Engineer: The target is Endonuclease V from Proteus mirabilis: MINTQQLRQEQTEKAQQIILTDQFMAPTYIAGADVGFENSGAVTRAAIVVMHYPSFEIVEYQIARIATLLPYIPGLLSFRECPALLKAWQGIKQKPQLVFVDGQGIAHPRRLGVASHFGLLADIPTIGVAKSRLCGDDKKLDDDVGSTEKLMDKDEQLGWIYRSKKRCKPLYISPGYKVSMESALAWVKRCINGYRLPEPTRWADGIASNRRLFEQLNKNKL

The starting binder is a nanobody, numbered sequentially rather than by an antibody scheme: ELQLVESGGGLVQAGGSLTVSCAASGSTSGIFLMGWSRQAPGKERELVAEIAIDGNTLYADTVKGRFTISRDNAKNTLYLQMNSLKPEDTAMYYCAALDLGRGSARGRFYWGQGTQVTVSG

Predicted structure:
Amino acid sequence: MINTQQLRQEQTEKAQQIILTDQFMAPTYIAGADVGFENSGAVTRAAIVVMHYPSFEIVEYQIARIATLLPYIPGLLSFRECPALLKAWQGIKQKPQLVFVDGQGIAHPRRLGVASHFGLLADIPTIGVAKSRLCGDDKKLDDDVGSTEKLMDKDEQLGWIYRSKKRCKPLYISPGYKVSMESALAWVKRCINGYRLPEPTRWADGIASNRRLFEQLNKNKL
Amino acid sequence: ELQLVESGGGLVQAGGSLTVSCAASGSTSGIFLMGWSRQAPGKERELVAEIAIDGNTLYADTVKGRFTISRDNAKNTLYLQMNSLKPEDTAMYYCAALDLGRGSARGRFYWGQGTQVTVSG
């Protein structure tokens, strides 16, 4: 039987271990991480794509599938996601110095979104780059590329609302683990290359969603 | 430290059945998932079956309907019942467990040393 009270307590305790200062050197290897669900939620799939910075040349990737550990419960999603991420992480040979995770960092009700949770478990600097807001005050953002607002919960800054591409929904950026508030935004900006998503999460999403096509493009030059 | 020990492998004729088991010992309270993978000579290790702490299961397409994974939580023992065995099932079978680092900052997969299953015929 699932004890959700115990899981929420675990989130609160782990959130106290989150470090929001930069504890990484100038990275030459970065990665994107994405998690999805297959077979009506019964399978959790994770992808981690490691690339060289600043060329964004893909060095390696890992895709992992694992039985989904829990039913869907709002606010506890990272308990479904982190097992698959850890399995994919175990297979990575060239460990990146910084990982962009498709999901929230501290912009979470208990300050432990998937980027924070995974970063803590794997002991790796992480940034959450989410396609939608989970918590914090939403704000209108100019359509101009570069438009930025702080994502606030009362007097606490959770992250940033950032327009990375004109006529696209903004990104919700939050530090995960061992990355400062300012560096989370700065590194996302450095990795934007003409698309809504920064290159690491764009490739992780693409490989997770259409593995055969990405494999063909990278291996066989179809 | 969590330790995983597989047993029950051996030689079986095609069409036969075999049960392999995996005993988990040591720090078992943090286990969220257990599973079986296999590796045939010259091939990549592949997932066979997994069982989550809530009892949700996952099977590779190649074993669905023939293999059944189960877990005895009181004994921290994982089982794989293999029926209608084929020569293609010949492999080293590895037990794995995910520990999510309860009270600890680190999550980790643990692997056993494996048990050989050989299907003749």

Where does it sit?

Analyst: Its CDR1 and CDR2 lie mainly along a target strand and loop, from Ile66 to Leu69. CDR3 covers a helical surface that includes the target's Pro83, Leu86 and Leu121, and reaches Asp123. All structures and binding outcomes here are computed predictions, not measurements.

Engineer: The binder's Phe109 rests against the target's Leu86, Lys87 and Gln90. What comes of changing phenylalanine 109 to tyrosine?

Analyst: The mutant scores below the baseline, meaning the best design so far, which here is the starting one. It has no reliable pose, but the added hydroxyl may be costly to bury.

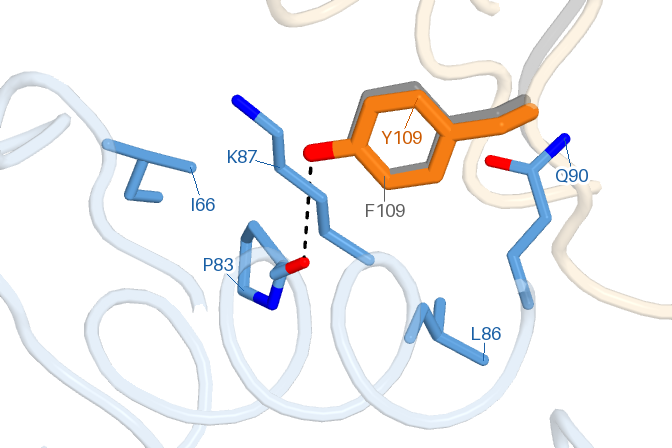
Phenylalanine 109 to tyrosine, with the old side chain gray, the new one orange, and target residues including Leu86, Lys87 and Gln90 blue. Here and below, any dashes link polar atoms that lie close in one sampled model; the text follows the consensus of the predictions, so the two can differ.

Engineer: The binder's Glu50 touches the target's Ile66, hydrogen-bonds to the Ala67 backbone and forms a salt bridge with Lys87. How about glutamate 50 to tryptophan?

Analyst: The calculation disfavors it. The new contacts are uncertain, though losing the charge pairing is a plausible cause.

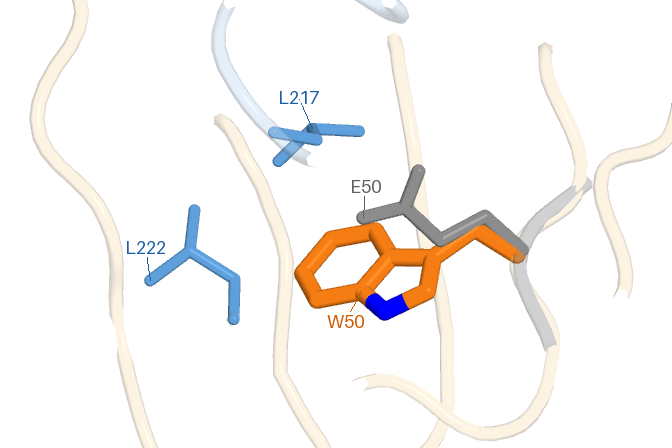
Glutamate 50 to tryptophan, with the old binder overlaid on the new pose and target Leu217 and Leu222 shown.

Engineer: And a small polar residue in the same place, glutamate 50 to serine?

Analyst: That is also predicted to bind worse, with no dependable placement. Since both a large and a small replacement lose ground, the carboxylate itself probably matters.

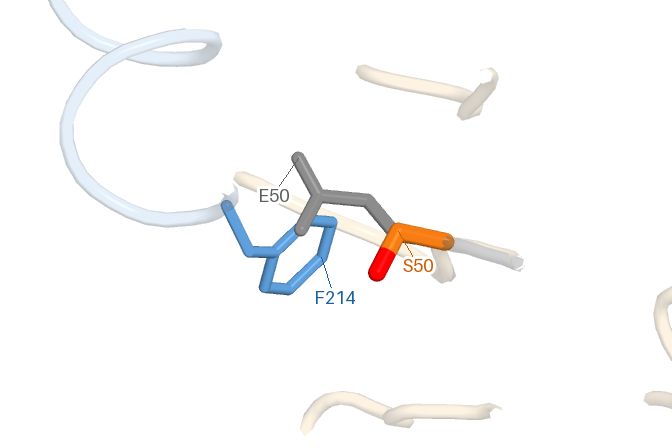
Glutamate 50 to serine, with the old binder overlaid on the new pose and target Phe214 shown.

Engineer: Back at the ring against the target's Leu86, Lys87 and Gln90, what about phenylalanine 109 to threonine?

Analyst: It probably scores below the baseline, and its pose is unresolved. Threonine and tyrosine both introduce a hydroxyl, so this patch may prefer a wholly nonpolar side chain.

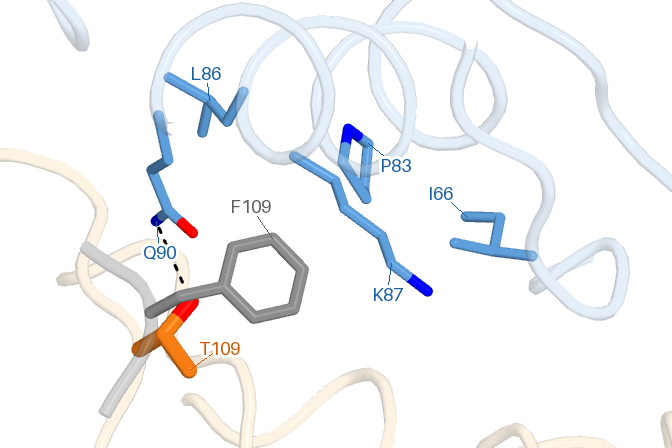
Phenylalanine 109 to threonine, with target Leu86, Lys87 and Gln90.

Engineer: The binder's Ala52 sits against the target's Leu69. How does alanine 52 to tyrosine fare?

Analyst: Predicted binding is worse. No trustworthy structure shows why, but a ring may not fit where a methyl group does.

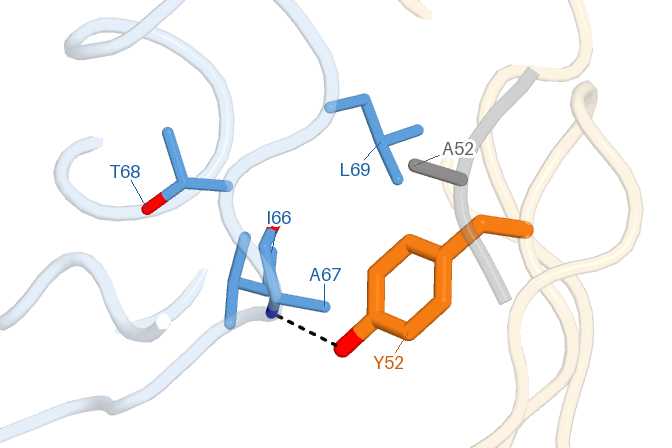
Alanine 52 to tyrosine, with the target stretch from Ile66 to Leu69.

Engineer: The binder's Phe32 contacts the target's Leu7 and Leu69. What does phenylalanine 32 to isoleucine do?

Analyst: It scores about level with the baseline, so phenylalanine stays. Another hydrophobic side chain may serve equally well, although the model cannot place this mutant with confidence.

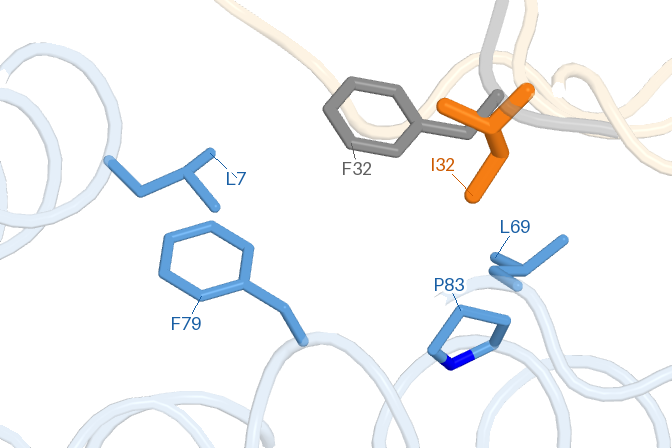
Phenylalanine 32 to isoleucine, with target Leu7, Leu69, Phe79 and Pro83.

Engineer: The binder's Asn56 hydrogen-bonds to the target backbone at Ala42 and Thr68. What about asparagine 56 to isoleucine?

Analyst: This mutant is disfavored by the calculation. Its geometry is uncertain, but an isoleucine side chain cannot form hydrogen bonds, which likely accounts for the loss.

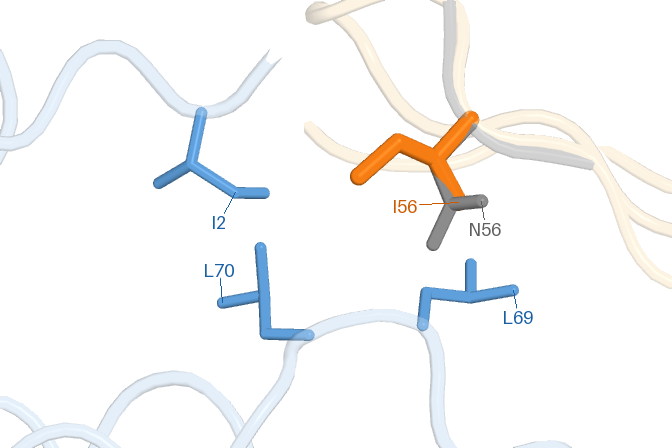
Asparagine 56 to isoleucine, with the old binder overlaid on the new pose and target Ile2, Leu69 and Leu70 shown.

Engineer: The binder's Gly107 and the target's Leu121 hydrogen-bond backbone to backbone. What happens with glycine 107 to tyrosine?

Analyst: Predicted binding is essentially unchanged, and glycine remains. A backbone bond could survive a new side chain, but there is no firm pose to confirm that.

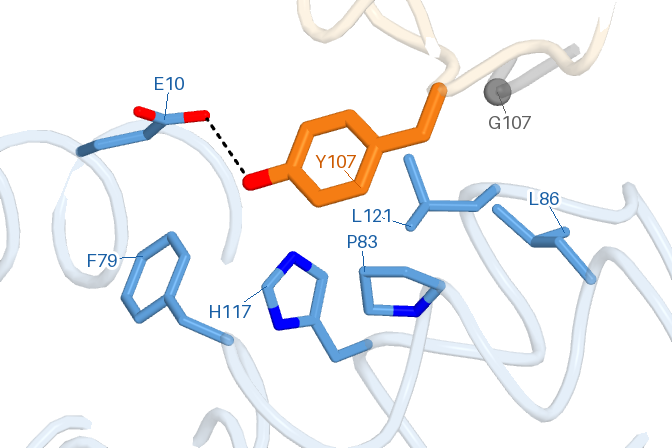
Glycine 107 to tyrosine, with target residues including Phe79, His117 and Leu121.

Engineer: The binder's Asp54 lies against the target's Ile2. How about aspartate 54 to asparagine?

Analyst: The calculation favors it, and it becomes the baseline. Asn54 contacts the target's Leu69 and hydrogen-bonds to its backbone. A neutral side chain probably suits this largely hydrophobic spot better than a charged one. Elsewhere, the binder's Arg106 now lies near the target's Lys178, a potentially repulsive pairing.

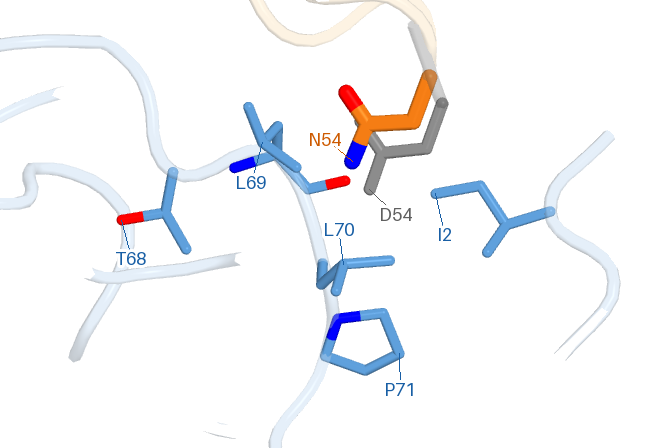
Aspartate 54 to asparagine, with target Ile2 and the stretch from Thr68 to Pro71.

Engineer: In this baseline, the binder's Phe32 touches the target's Leu69 and Phe79. What does phenylalanine 32 to tyrosine give?

Analyst: It is predicted to bind better, so the edit carries forward. Tyr32 keeps the contact with the target's Leu69, but not Phe79 in this model, and shows no new hydrogen bond. The contacts don't explain the gain.

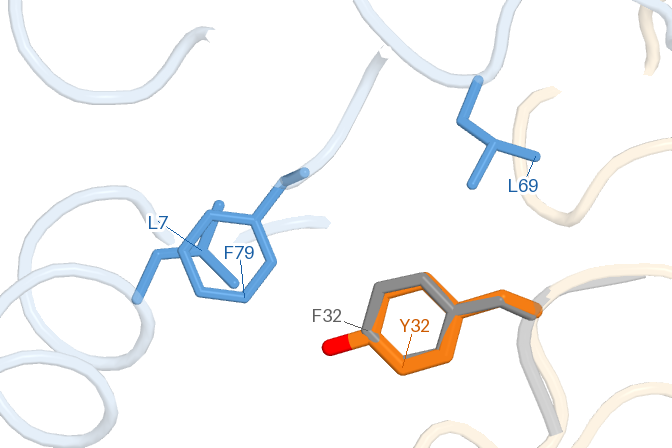
Phenylalanine 32 to tyrosine, with target Leu7, Leu69 and Phe79.

Engineer: The binder's Leu100 leans on the target's Pro83. And leucine 100 to methionine?

Analyst: That mutant scores above the baseline and replaces it. Met100 still meets the target's Pro83 and also reaches Cys82 and Leu121. Its longer, unbranched chain seems to fill the hydrophobic space between these helical residues more fully.

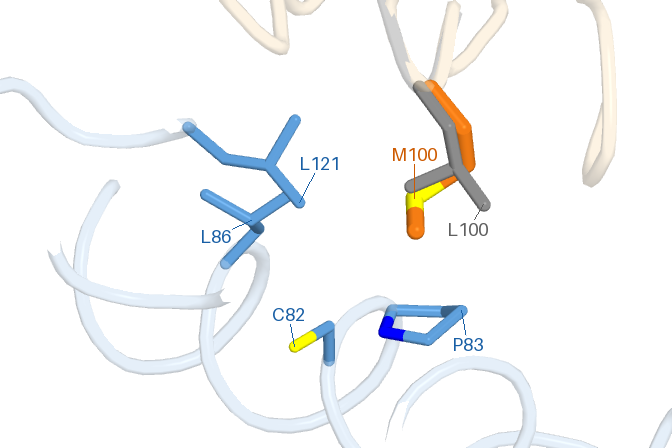
Leucine 100 to methionine, with target Cys82, Pro83, Leu86 and Leu121.

Engineer: The binder's Ala105 currently touches the target's Leu120. What about alanine 105 to methionine?

Analyst: It is favored by the calculation and joins the baseline. Met105 lies against the target's Lys14 and Gln17 instead. Both have polar tips on hydrocarbon stems, which may offer packing surface beyond alanine's reach.

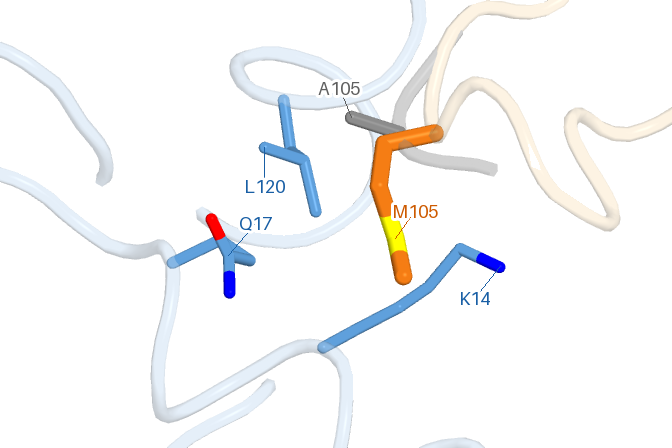
Alanine 105 to methionine, with target Lys14, Gln17 and Leu120.

Engineer: The binder's Asn54 now hydrogen-bonds to the target backbone at Thr68 and Leu69, and rests against Leu69. How does asparagine 54 to methionine compare?

Analyst: The two score about the same, so asparagine stays. Met54 trades the hydrogen bonds for packing against the target's Met1, Ile2, Leu69 and Leu70. Meanwhile, the binder's Tyr32 and Glu50 gain hydrogen bonds to the target's Glu10 and Ala67 backbone, respectively, and its Leu98 loses touch with the target's Leu86. These changes may cancel out. Both replacements for the original aspartate are neutral, which fits the idea that removing its charge helps.

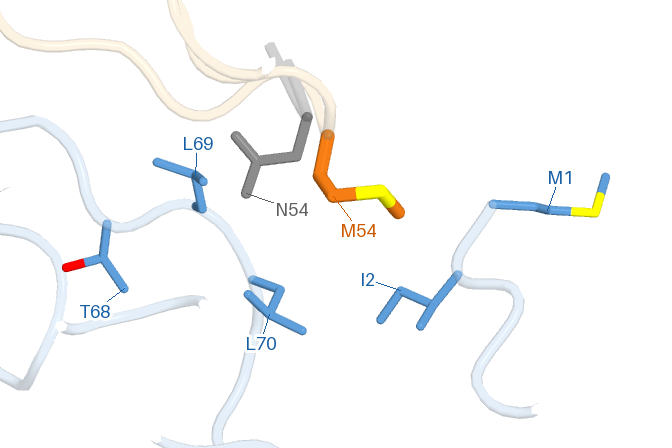
Asparagine 54 to methionine, with target Met1, Ile2, Thr68, Leu69 and Leu70.

Engineer: The binder's Arg106 packs against the target's Asp123 in a salt bridge, hydrogen-bonds to the Leu120 backbone and sits near Lys178. What follows from arginine 106 to lysine?

Analyst: The mutant is predicted to bind far worse, so arginine is kept. Lys106 retains the packing and salt bridge with the target's Asp123 and is clear of Lys178, but loses the Leu120 bond. The binder's Met105 also leaves the target's Gln17. Hydrogen bonds gained by the binder's Tyr32, Glu50 and Gly103 do not compensate. Charge alone appears insufficient: arginine's broad guanidinium group can engage a carboxylate and a backbone carbonyl together.

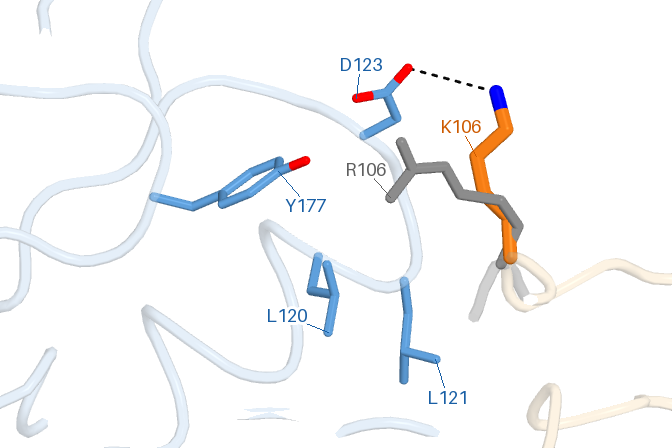
Arginine 106 to lysine, with target Leu120, Leu121, Asp123 and Tyr177.

Engineer: Which design comes out best overall?

Analyst: The one combining aspartate 54 to asparagine, phenylalanine 32 to tyrosine, leucine 100 to methionine and alanine 105 to methionine. It is predicted to bind far better than the start, and its interface is modeled with confidence.

Its sequence is: ELQLVESGGGLVQAGGSLTVSCAASGSTSGIYLMGWSRQAPGKERELVAEIAINGNTLYADTVKGRFTISRDNAKNTLYLQMNSLKPEDTAMYYCAALDMGRGSMRGRFYWGQGTQVTVSG

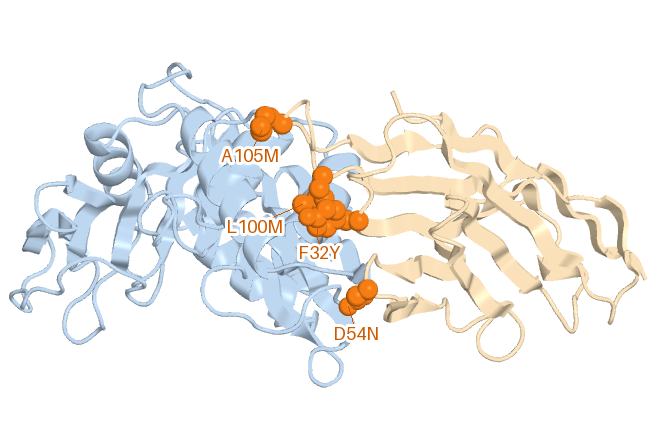
The whole final complex, with the target pale blue, the binder pale orange and side chains that differ from the start as orange spheres.

Engineer: So what does this target want from a binder?

Analyst: The predictions favor specific polar anchors on the binder: Glu50 for the target's Lys87, Asn56 for its Thr68 backbone, and Arg106 for its Asp123 and Leu120 backbone. Against the target's helices, they favor nonpolar packing from the binder's Phe109, Met100 and Met105. Around the target's Leu69, they favor a small residue at binder position 52, tyrosine at 32, and a neutral one at 54, where asparagine and methionine do about equally well.

They argue against removing the acid at 50, adding a ring at 52, giving up hydrogen bonding at 56 or introducing a hydroxyl at 109, and strongly against treating lysine as a substitute for arginine at 106.